# Mutating a minibinder against a Leptolyngbya ANTAR domain protein

The target was the ANTAR domain-containing protein from Leptolyngbya sp. FACHB-36.

Target sequence: MAQAPASTTTASVRSESSLPPTDLVFLALQGRLRSQGIPSAAALIEAHHEGRVSSRMIVEAAVKANRLSAETLNDPTYLRLIDATFSTLKSNSR

Starting binder: SEEELEEIEEFIEEEAKEDEDVDEDVYNAKDLFELFRYFKKSPNPKSKISILKKYVKMVVDELKRKGYEKQYKLYIKLMRLIERYLSS

In silico complex, binder last:
């Protein structure tokens, strides 16, 4: 009888993957982390630029708000991508 | 489109004043609208506003799904404003 192993199954139904860095930045910009003390909108962009709010602080806030796993705090690439996103939003002349 | 922008801003301010039944997560339109104005004055505004459009659309879809009709209508106005800007 026919054996049809469908080898390309993306059956990982529990792949609620971590929030992409850009999505987290915009979640914070929308004010969704105000309860965690993170400014929103232009104030956040300026605070990040001035060093008052770091990528680590934003990830910590997201973990406390149950938006992100705590393992993300140990992912330096993720943190750098957050920083890069803010740099782009603040001044992207080149 | 300046008149439309002012109408949206006034509507957002009025909704924010009636916040006895609305939590902060539902009233994020002011922040997104502020971002739109901020990005308009920034270098490469269309690139940044194109990214913003993605997130405004995600909120629109969420509000429609959750049945928050007043907030949904407000975000649709913001979405249309963004679309007009990007096609100009």
């Amino acid at each position: 009888m026919a054996q049809a192993p469908a080898s390309t199954t993306t059956a990982s139904v529990r792949s609620e993957s971590s929030l992409p860095p850009t999505d987290l930045v915009f979640l914070a910009l929308q004010g969704r982390l105000r309860s965690q003390g993170i400014p929103s909108a232009a104030a956040l962009i300026e605070a990040h630029h001035e060093g008052r709010v770091s990528s680590r602080m934003i990830v910590e806030a997201a973990v406390k708000a149950n938006r992100l796993s705590a393992e993300t705090l140990n992912d330096p690439t993720y943190l750098r991508l957050i920083d890069a996103t803010f740099s782009t939003l603040k001044s992207n002349s080149r | 489109s300046e008149e439309e922008l002012e109408e949206i801003e006034e509507f957002i301010e009025e909704e924010a004043k009636e916040d006895e039944d609305v939590d902060e997560d539902v009233y994020n339109a002011k922040d997104l609208f502020e971002l739109f104005r901020y990005f308009k004055k920034s270098p490469n505004p269309k690139s940044k506003i194109s990214i913003l459009k993605k997130y405004v659309k995600m909120v629109v879809d969420e509000l429609k799904r959750k049945g928050y009709e007043k907030q949904y209508k407000l975000y649709i106005k913001l979405m249309r404003l963004i679309e007009r800007y990007l096609s100009s």

All structures and changes in binding described here were predicted by computation, not measured.

## Design 1: positions 32, 34 and 39

Mutating the binder's leucine 32 to phenylalanine, glutamate 34 to lysine and phenylalanine 39 to tryptophan, all in helix 2, was predicted to be very harmful. Leu32 had rested against target Gln30, Glu34 had grazed Ala41, and Phe39 had lain on hydrophobic Phe26, Ile45 and Leu89. The variant had no reliable pose, so crowding by the larger rings was only a possibility.

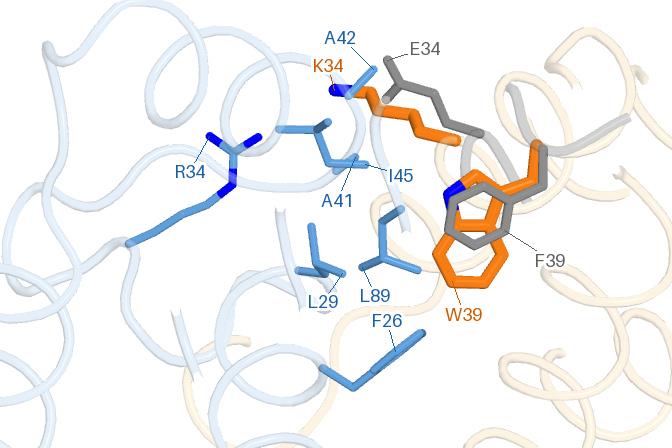
Phenylalanine 39 to tryptophan and glutamate 34 to lysine, overlaid on the earlier pose near target Phe26, Ala41, Ile45 and Leu89 (old side chains gray, new orange, target blue). Each close-up shows one of several predicted models, with close polar atoms joined by dashes; the text goes by what most predictions agree on, which may be fewer bonds.

## Design 2: positions 25, 54 and 62

Predicted binding was greatly reduced by aspartate 25 to arginine, lysine 54 to glutamine and glutamate 62 to proline. Salt bridges from binder Asp25 to target Arg32 and from binder Lys54 to target Asp23 disappeared. The binder shifted, losing packing through Leu32, Leu35 and Phe39, although its Met58 reached target Phe26. Position 62 made no lasting contact, but proline may have disrupted helix 3.

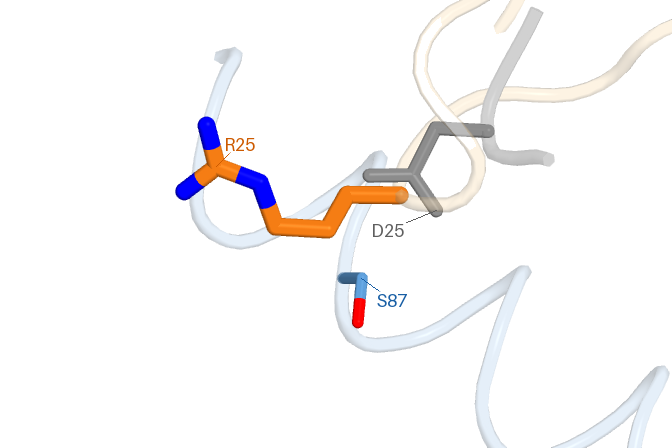
Aspartate 25 to arginine with target Ser87, the old binder overlaid on the new pose.

## Design 3: position 55

Tyrosine 55 to glutamine, in helix 3, was predicted to be harmful. The tyrosine had covered target Thr22, Asp23 and Phe26 while hydrogen bonding to Asp23's side chain and backbone. Glutamine kept the side-chain bond and touched Phe26 but lost the rest, suggesting that the ring's breadth and reach mattered.

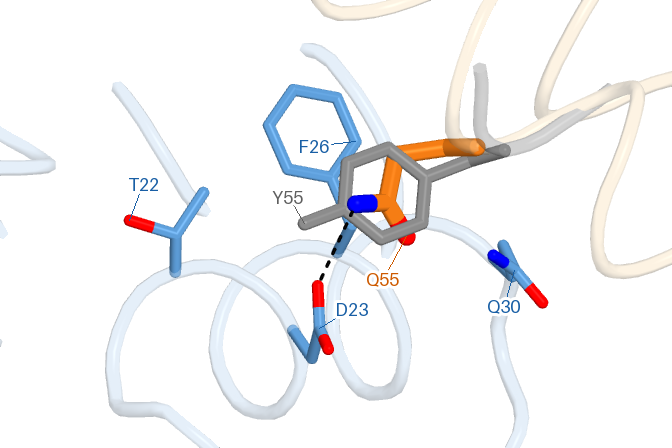
Tyrosine 55 to glutamine beside target Thr22, Asp23 and Phe26.

## Design 4: positions 34, 43 and 55

Glutamate 34 to tryptophan, proline 43 to glutamate and tyrosine 55 to methionine together sharply reduced predicted binding. No trustworthy pose emerged. Methionine could not supply Tyr55's hydrogen bonds, but the other mutations might also have contributed, adding bulk near target Ala41 and removing a loop proline that had touched target Ser93.

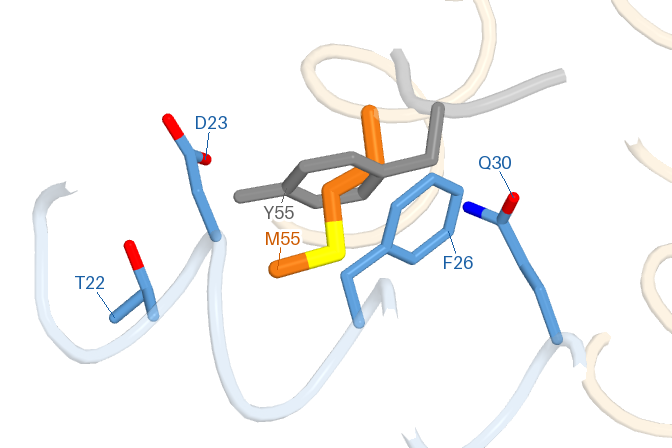
Tyrosine 55 to methionine with target Thr22, Asp23 and Phe26.

## Design 5: positions 35, 52 and 55

Changing leucine 35, leucine 52 and tyrosine 55 each to phenylalanine was predicted to be severely harmful. Binder Leu35 had fitted against target Leu29 and Ala41, while Leu52 had skimmed Phe26. With no dependable pose, the effect of enlarging them could not be separated from losing Tyr55's hydroxyl.

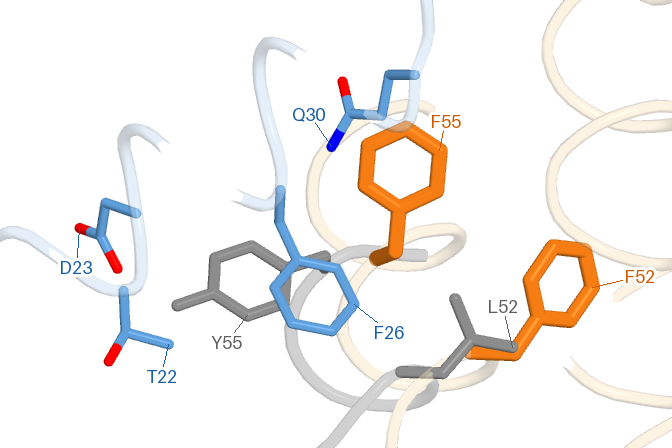
Tyrosine 55 and leucine 52 to phenylalanine, overlaid on the earlier pose near target Asp23 and Phe26.

## Design 6: positions 22, 31 and 43

With valine 22 to isoleucine, aspartate 31 to asparagine and proline 43 to lysine, predicted binding improved, and this design became the current lead. In helix 2, neutral Asn31 gave up the salt bridge to target Arg34 but kept the hydrogen bond to Ser40. Its amide, a donor unlike aspartate, also bonded to target Gln30's backbone. In the binder's loops, Lys43 made a backbone-to-backbone hydrogen bond with target Asn92, while Ile22 stayed off the interface.

The pose moved, adding contacts through binder Val26 and Tyr38 and dropping some through Leu32, Leu35 and Phe39. No mutation could be credited individually.

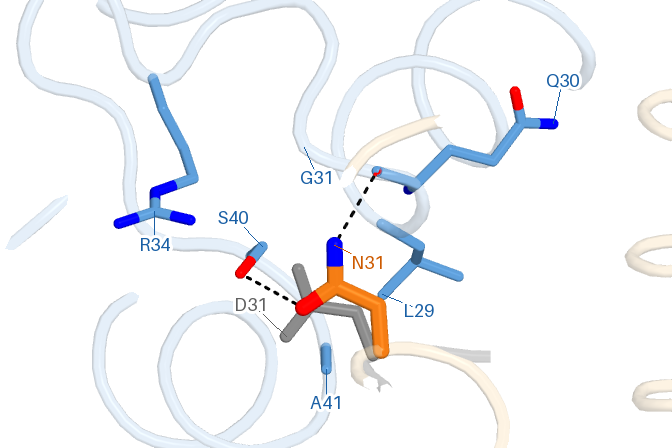
Aspartate 31 to asparagine among target Gln30, Arg34 and Ser40.

## Design 7: positions 42, 48 and 51

A large reduction in predicted binding followed serine 42 to asparagine, lysine 48 to tryptophan and isoleucine 51 to tryptophan. In the current lead, loop residue Ser42 had brushed target Asn92 and Ser93. From helix 3, Lys48 had bonded to the target backbone at Leu89 and Ser91, and Ile51 had contacted Phe26 and Leu89. The tryptophans may have been too bulky, though no credible pose was available to check.

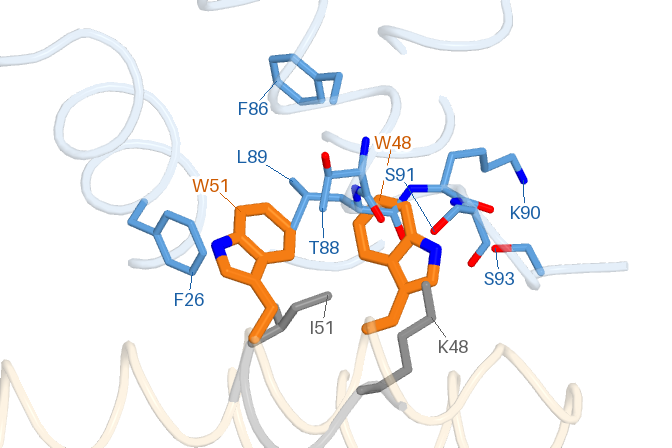
Lysine 48 and isoleucine 51 to tryptophan, overlaid on the earlier pose near target Phe26, Leu89 and Ser91.

## Design 8: positions 27, 51 and 62

Tyrosine 27 to tryptophan, isoleucine 51 to leucine and glutamate 62 to valine were predicted to be harmful together. Binder Trp27, in helix 2, gained contact with target Arg34, and Leu51 kept target Phe26 but traded Leu89 for Thr88. Valine could not maintain the salt bridge that Glu62 had by then formed with target Arg32. The binder also shifted, recovering some helix 2 packing but losing Asn31's bond to target Ser40, so the cause was unclear.

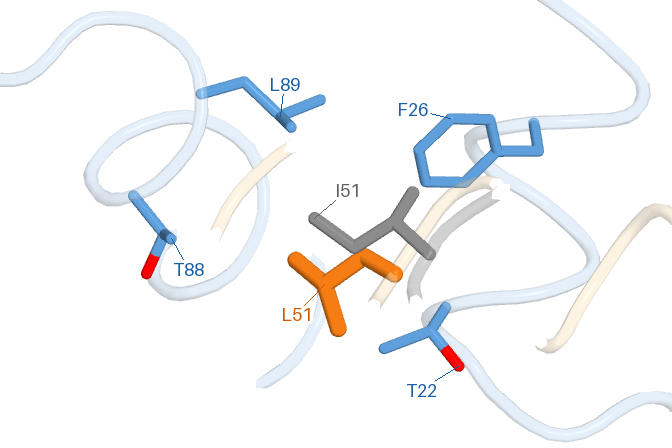
Isoleucine 51 to leucine near target Phe26, Thr88 and Leu89, the old binder overlaid on the new pose.

## Design 9: position 28

On its own, asparagine 28 to isoleucine was predicted to be helpful, making this the current lead. In the previous lead, this helix 2 asparagine had no lasting contact. Isoleucine settled against target Gln30 and Arg32, whose side chains have nonpolar stretches that plausibly suited it.

The binder also repositioned. Its Glu24 formed a salt bridge with target Arg34 and its Tyr27 met Gly31 and Arg34, while the contacts gained earlier through Val26 and Tyr38 packing lapsed, along with Asn31's bond to target Ser40.

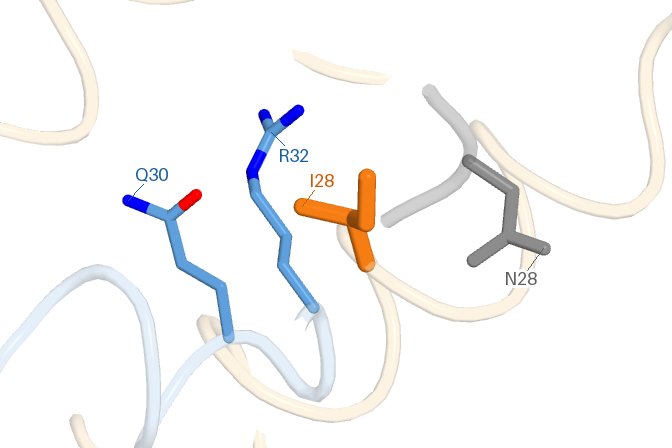
Asparagine 28 to isoleucine beside target Gln30 and Arg32, the old binder overlaid on the new pose.

## Design 10: positions 38, 39 and 51

Predicted binding was much reduced after tyrosine 38 to glutamate, phenylalanine 39 to leucine and isoleucine 51 to phenylalanine. Binder Tyr38, in helix 2, had lain over target Ala42 and Ile45 and hydrogen bonded to Glu46, which a glutamate might repel. The other mutations reshaped the side chains meeting target Phe26. Without a reliable pose, these explanations stayed tentative.

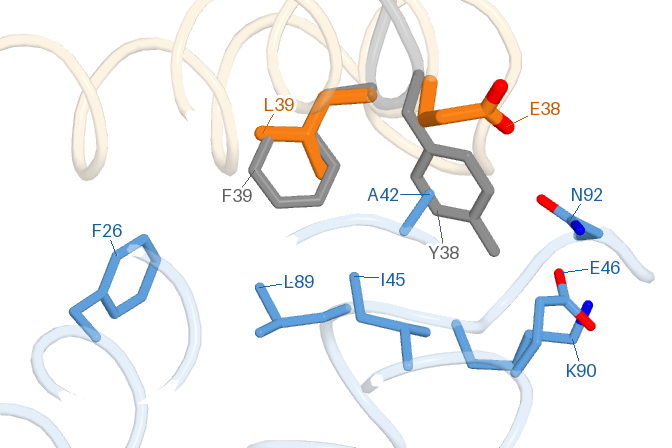
Tyrosine 38 to glutamate and phenylalanine 39 to leucine, overlaid on the earlier pose near target Phe26, Ile45 and Glu46.

## Design 11: positions 2, 27 and 48

The combination of glutamate 2 to isoleucine, tyrosine 27 to glutamate and lysine 48 to tyrosine was predicted to be harmful. Position 2, in helix 1, never engaged the target. Binder Glu27 took over Glu24's salt bridge to target Arg34, sacrificing the tyrosine's packing and its bond to Ser40. Tyr48 spread across target Thr88, Leu89 and Asn92, but binder Tyr38 lost its bond to Glu46 and Phe39 left Ile45. The new contacts apparently did not compensate.

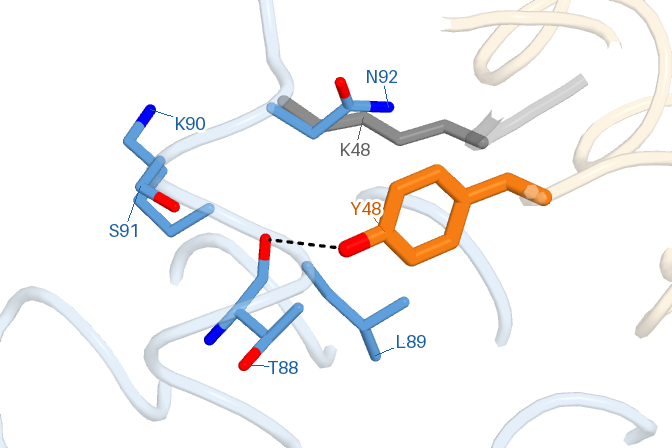
Lysine 48 to tyrosine beside target Thr88, Leu89 and Asn92.

## Design 12: position 51

Isoleucine 51 to methionine reduced predicted binding. Methionine kept the contact with target Phe26 and extended to Leu89, while binder Leu52 also reached Phe26. These added contacts did not explain the result.

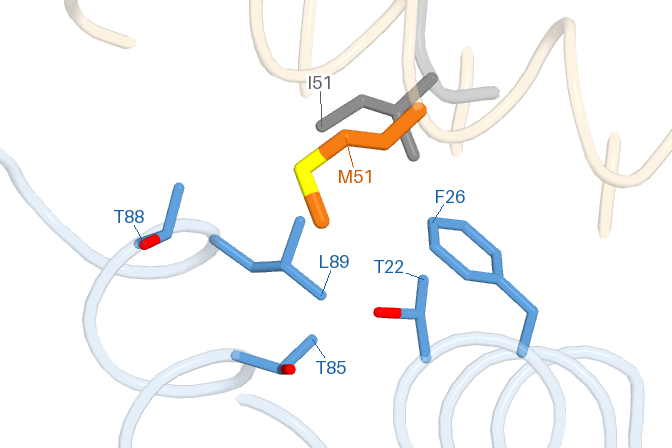
Isoleucine 51 to methionine near target Phe26 and Leu89.

## Design 13: position 55

Tyrosine 55 to serine was predicted to be harmful. Serine touched target Phe26 and hydrogen bonded to Gln30 but lost Thr22 and Asp23, and binder Lys48 lost its bond to target Leu89's backbone. As with glutamine, a smaller polar side chain seemed unable to replace the ring and its hydroxyl.

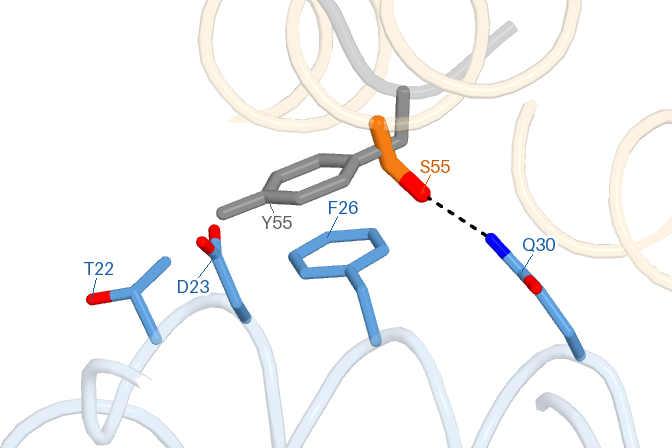
Tyrosine 55 to serine with target Asp23, Phe26 and Gln30.

## Design 14: positions 27, 48 and 55

Tyrosine 27 to glutamate, lysine 48 to tyrosine and tyrosine 55 to methionine reduced predicted binding drastically. Binder Glu27 again replaced Glu24 at target Arg34, and Tyr48 leaned on target Leu89 and Lys90. Met55 contacted target Phe26 and Leu29 but abandoned Thr22 and Asp23. That loss probably contributed, since this design fared worse than design 11, which shared the mutations at 27 and 48.

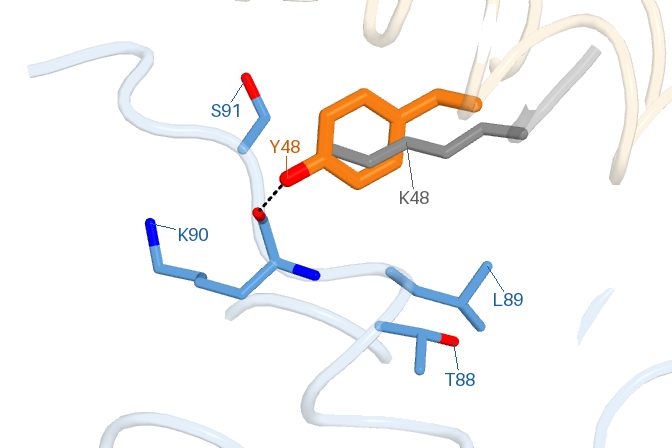
Lysine 48 to tyrosine near target Leu89 and Lys90.

## Design 15: positions 25, 51 and 59

Aspartate 25 to tyrosine, isoleucine 51 to methionine and valine 59 to leucine were jointly predicted to be helpful, and this design became the current lead. Binder Met51 again spanned target Phe26 and Leu89. Position 25 had no stable contact before or after, and helix 3's Leu59 only grazed target Gln30 and Arg32, as valine had. Since Met51 alone had been predicted to be harmful, the gain presumably required one or both accompanying mutations, though the contacts did not reveal why.

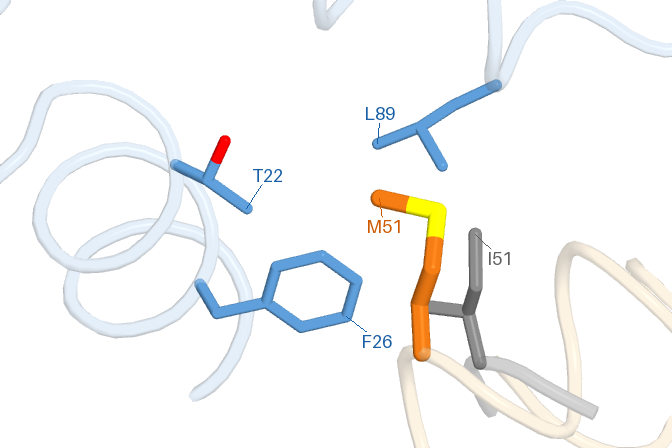
Isoleucine 51 to methionine with target Thr22, Phe26 and Leu89.

## Design 16: positions 34, 43 and 51

Predicted binding was heavily reduced by glutamate 34 to tryptophan, lysine 43 to histidine and methionine 51 to tryptophan. Binder Glu34 had rested on target Ala41, and Lys43 had only skimmed Ser91 and Ser93. As in the earlier combinations with tryptophan at 34 or 51, no convincing pose emerged, hinting at limited room.

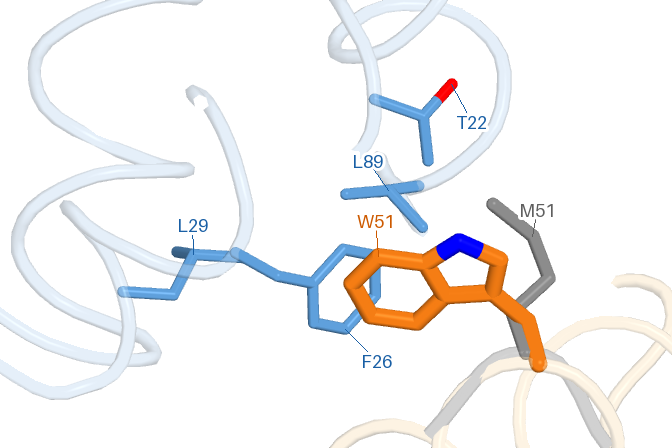
Methionine 51 to tryptophan, overlaid on the earlier pose near target Phe26 and Leu89.

## Design 17: position 23

Mutating the binder's aspartate 23 to glutamate was predicted to be harmless, and the current lead was kept. This loop position retained its charge and made no persistent target contact in either form.

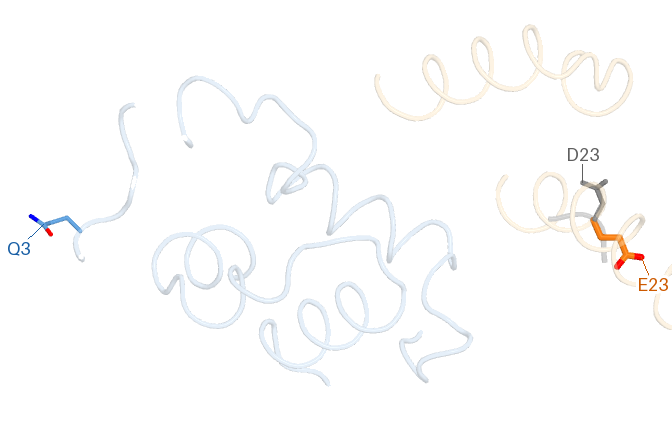
Binder aspartate 23 to glutamate, shown with target Gln3.

## Design 18: positions 27, 43 and 52

Tyrosine 27 to phenylalanine, lysine 43 to leucine and leucine 52 to arginine were predicted to be highly harmful. Phenylalanine lacked the hydroxyl that had bonded to target Ser40, and arginine introduced charge where binder Leu52 had met target Phe26. Either could have mattered, as could the loop mutation, but the pose was too uncertain to tell.

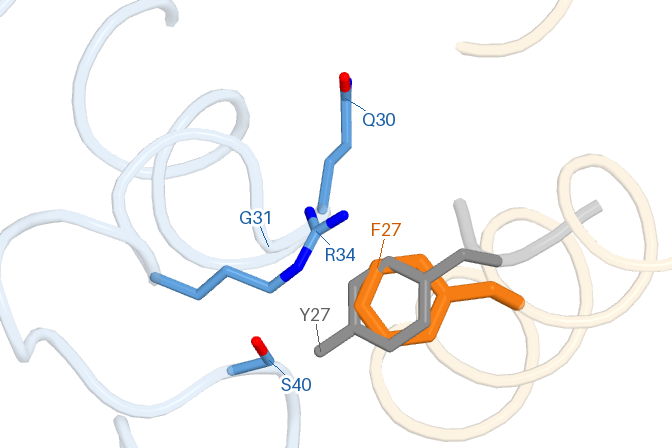
Tyrosine 27 to phenylalanine, overlaid on the earlier pose near target Gly31, Arg34 and Ser40.

## Design 19: positions 23, 54 and 59

Predicted binding was essentially unchanged by aspartate 23 to asparagine, lysine 54 to methionine and leucine 59 to isoleucine, so the current lead stayed. Binder positions 23 and 59 remained peripheral. Met54 lost the salt bridge to target Asp23, and Met51 slipped off target Leu89, suggesting that neither contact was essential here.

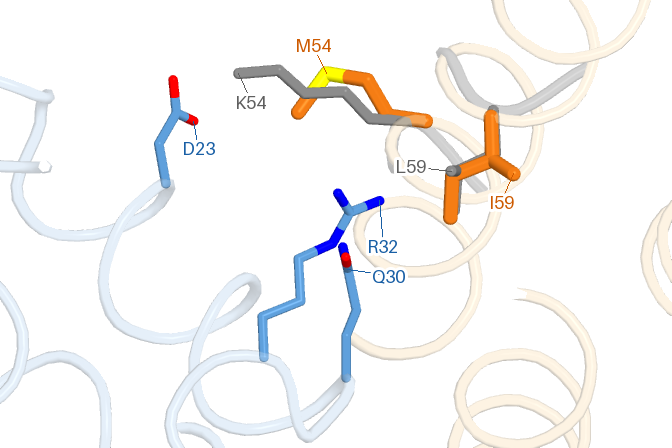
Leucine 59 to isoleucine and lysine 54 to methionine with target Asp23, Gln30 and Arg32.

## What the predictions favored

Design 15 was best overall, with a confidently modelled interface and predicted binding greatly improved over the start. It carried Ile22, Tyr25, Ile28, Asn31, Lys43, Met51 and Leu59.

Final sequence: SEEELEEIEEFIEEEAKEDEDIDEYVYIAKNLFELFRYFKKSKNPKSKISMLKKYVKMLVDELKRKGYEKQYKLYIKLMRLIERYLSS

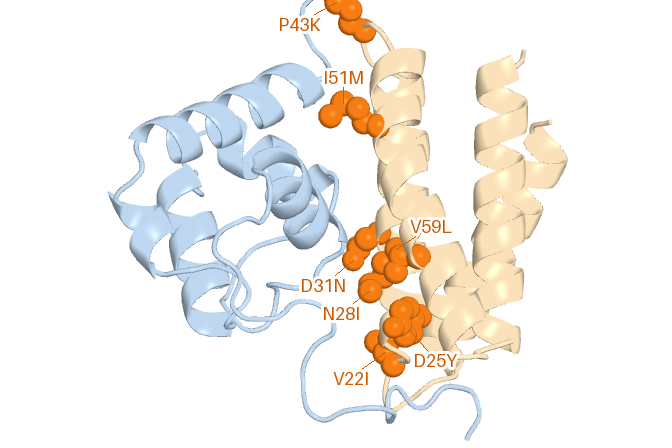
The final complex, target pale blue and binder pale orange, with side chains that differ from the start as orange spheres.

The clearest preferences, supported by single mutations, were for binder Tyr55, covering target Thr22, Asp23 and Phe26 while bonding to Asp23, and for nonpolar Ile28 against target Gln30 and Arg32.

The modelled interface also favored hydrophobic binder residues at 35, 39, 51 and 52 against target Phe26, Leu29, Ile45 and Leu89, with methionine at 51 favored only alongside other mutations. Around that patch, binder Tyr27 and Tyr38 combined packing with hydrogen bonds to target Ser40 and Glu46, Asn31 and Lys48 bonded to the target backbone, and Glu24 paired with target Arg34.

The predictions argued against smaller polar residues at binder position 55. Less certainly, because these changes came in combinations, they disfavored larger rings at 32, 34, 35, 39, 48, 51 and 52, replacing Tyr27 or Tyr38, charge beside target Phe26, and proline within helix 3.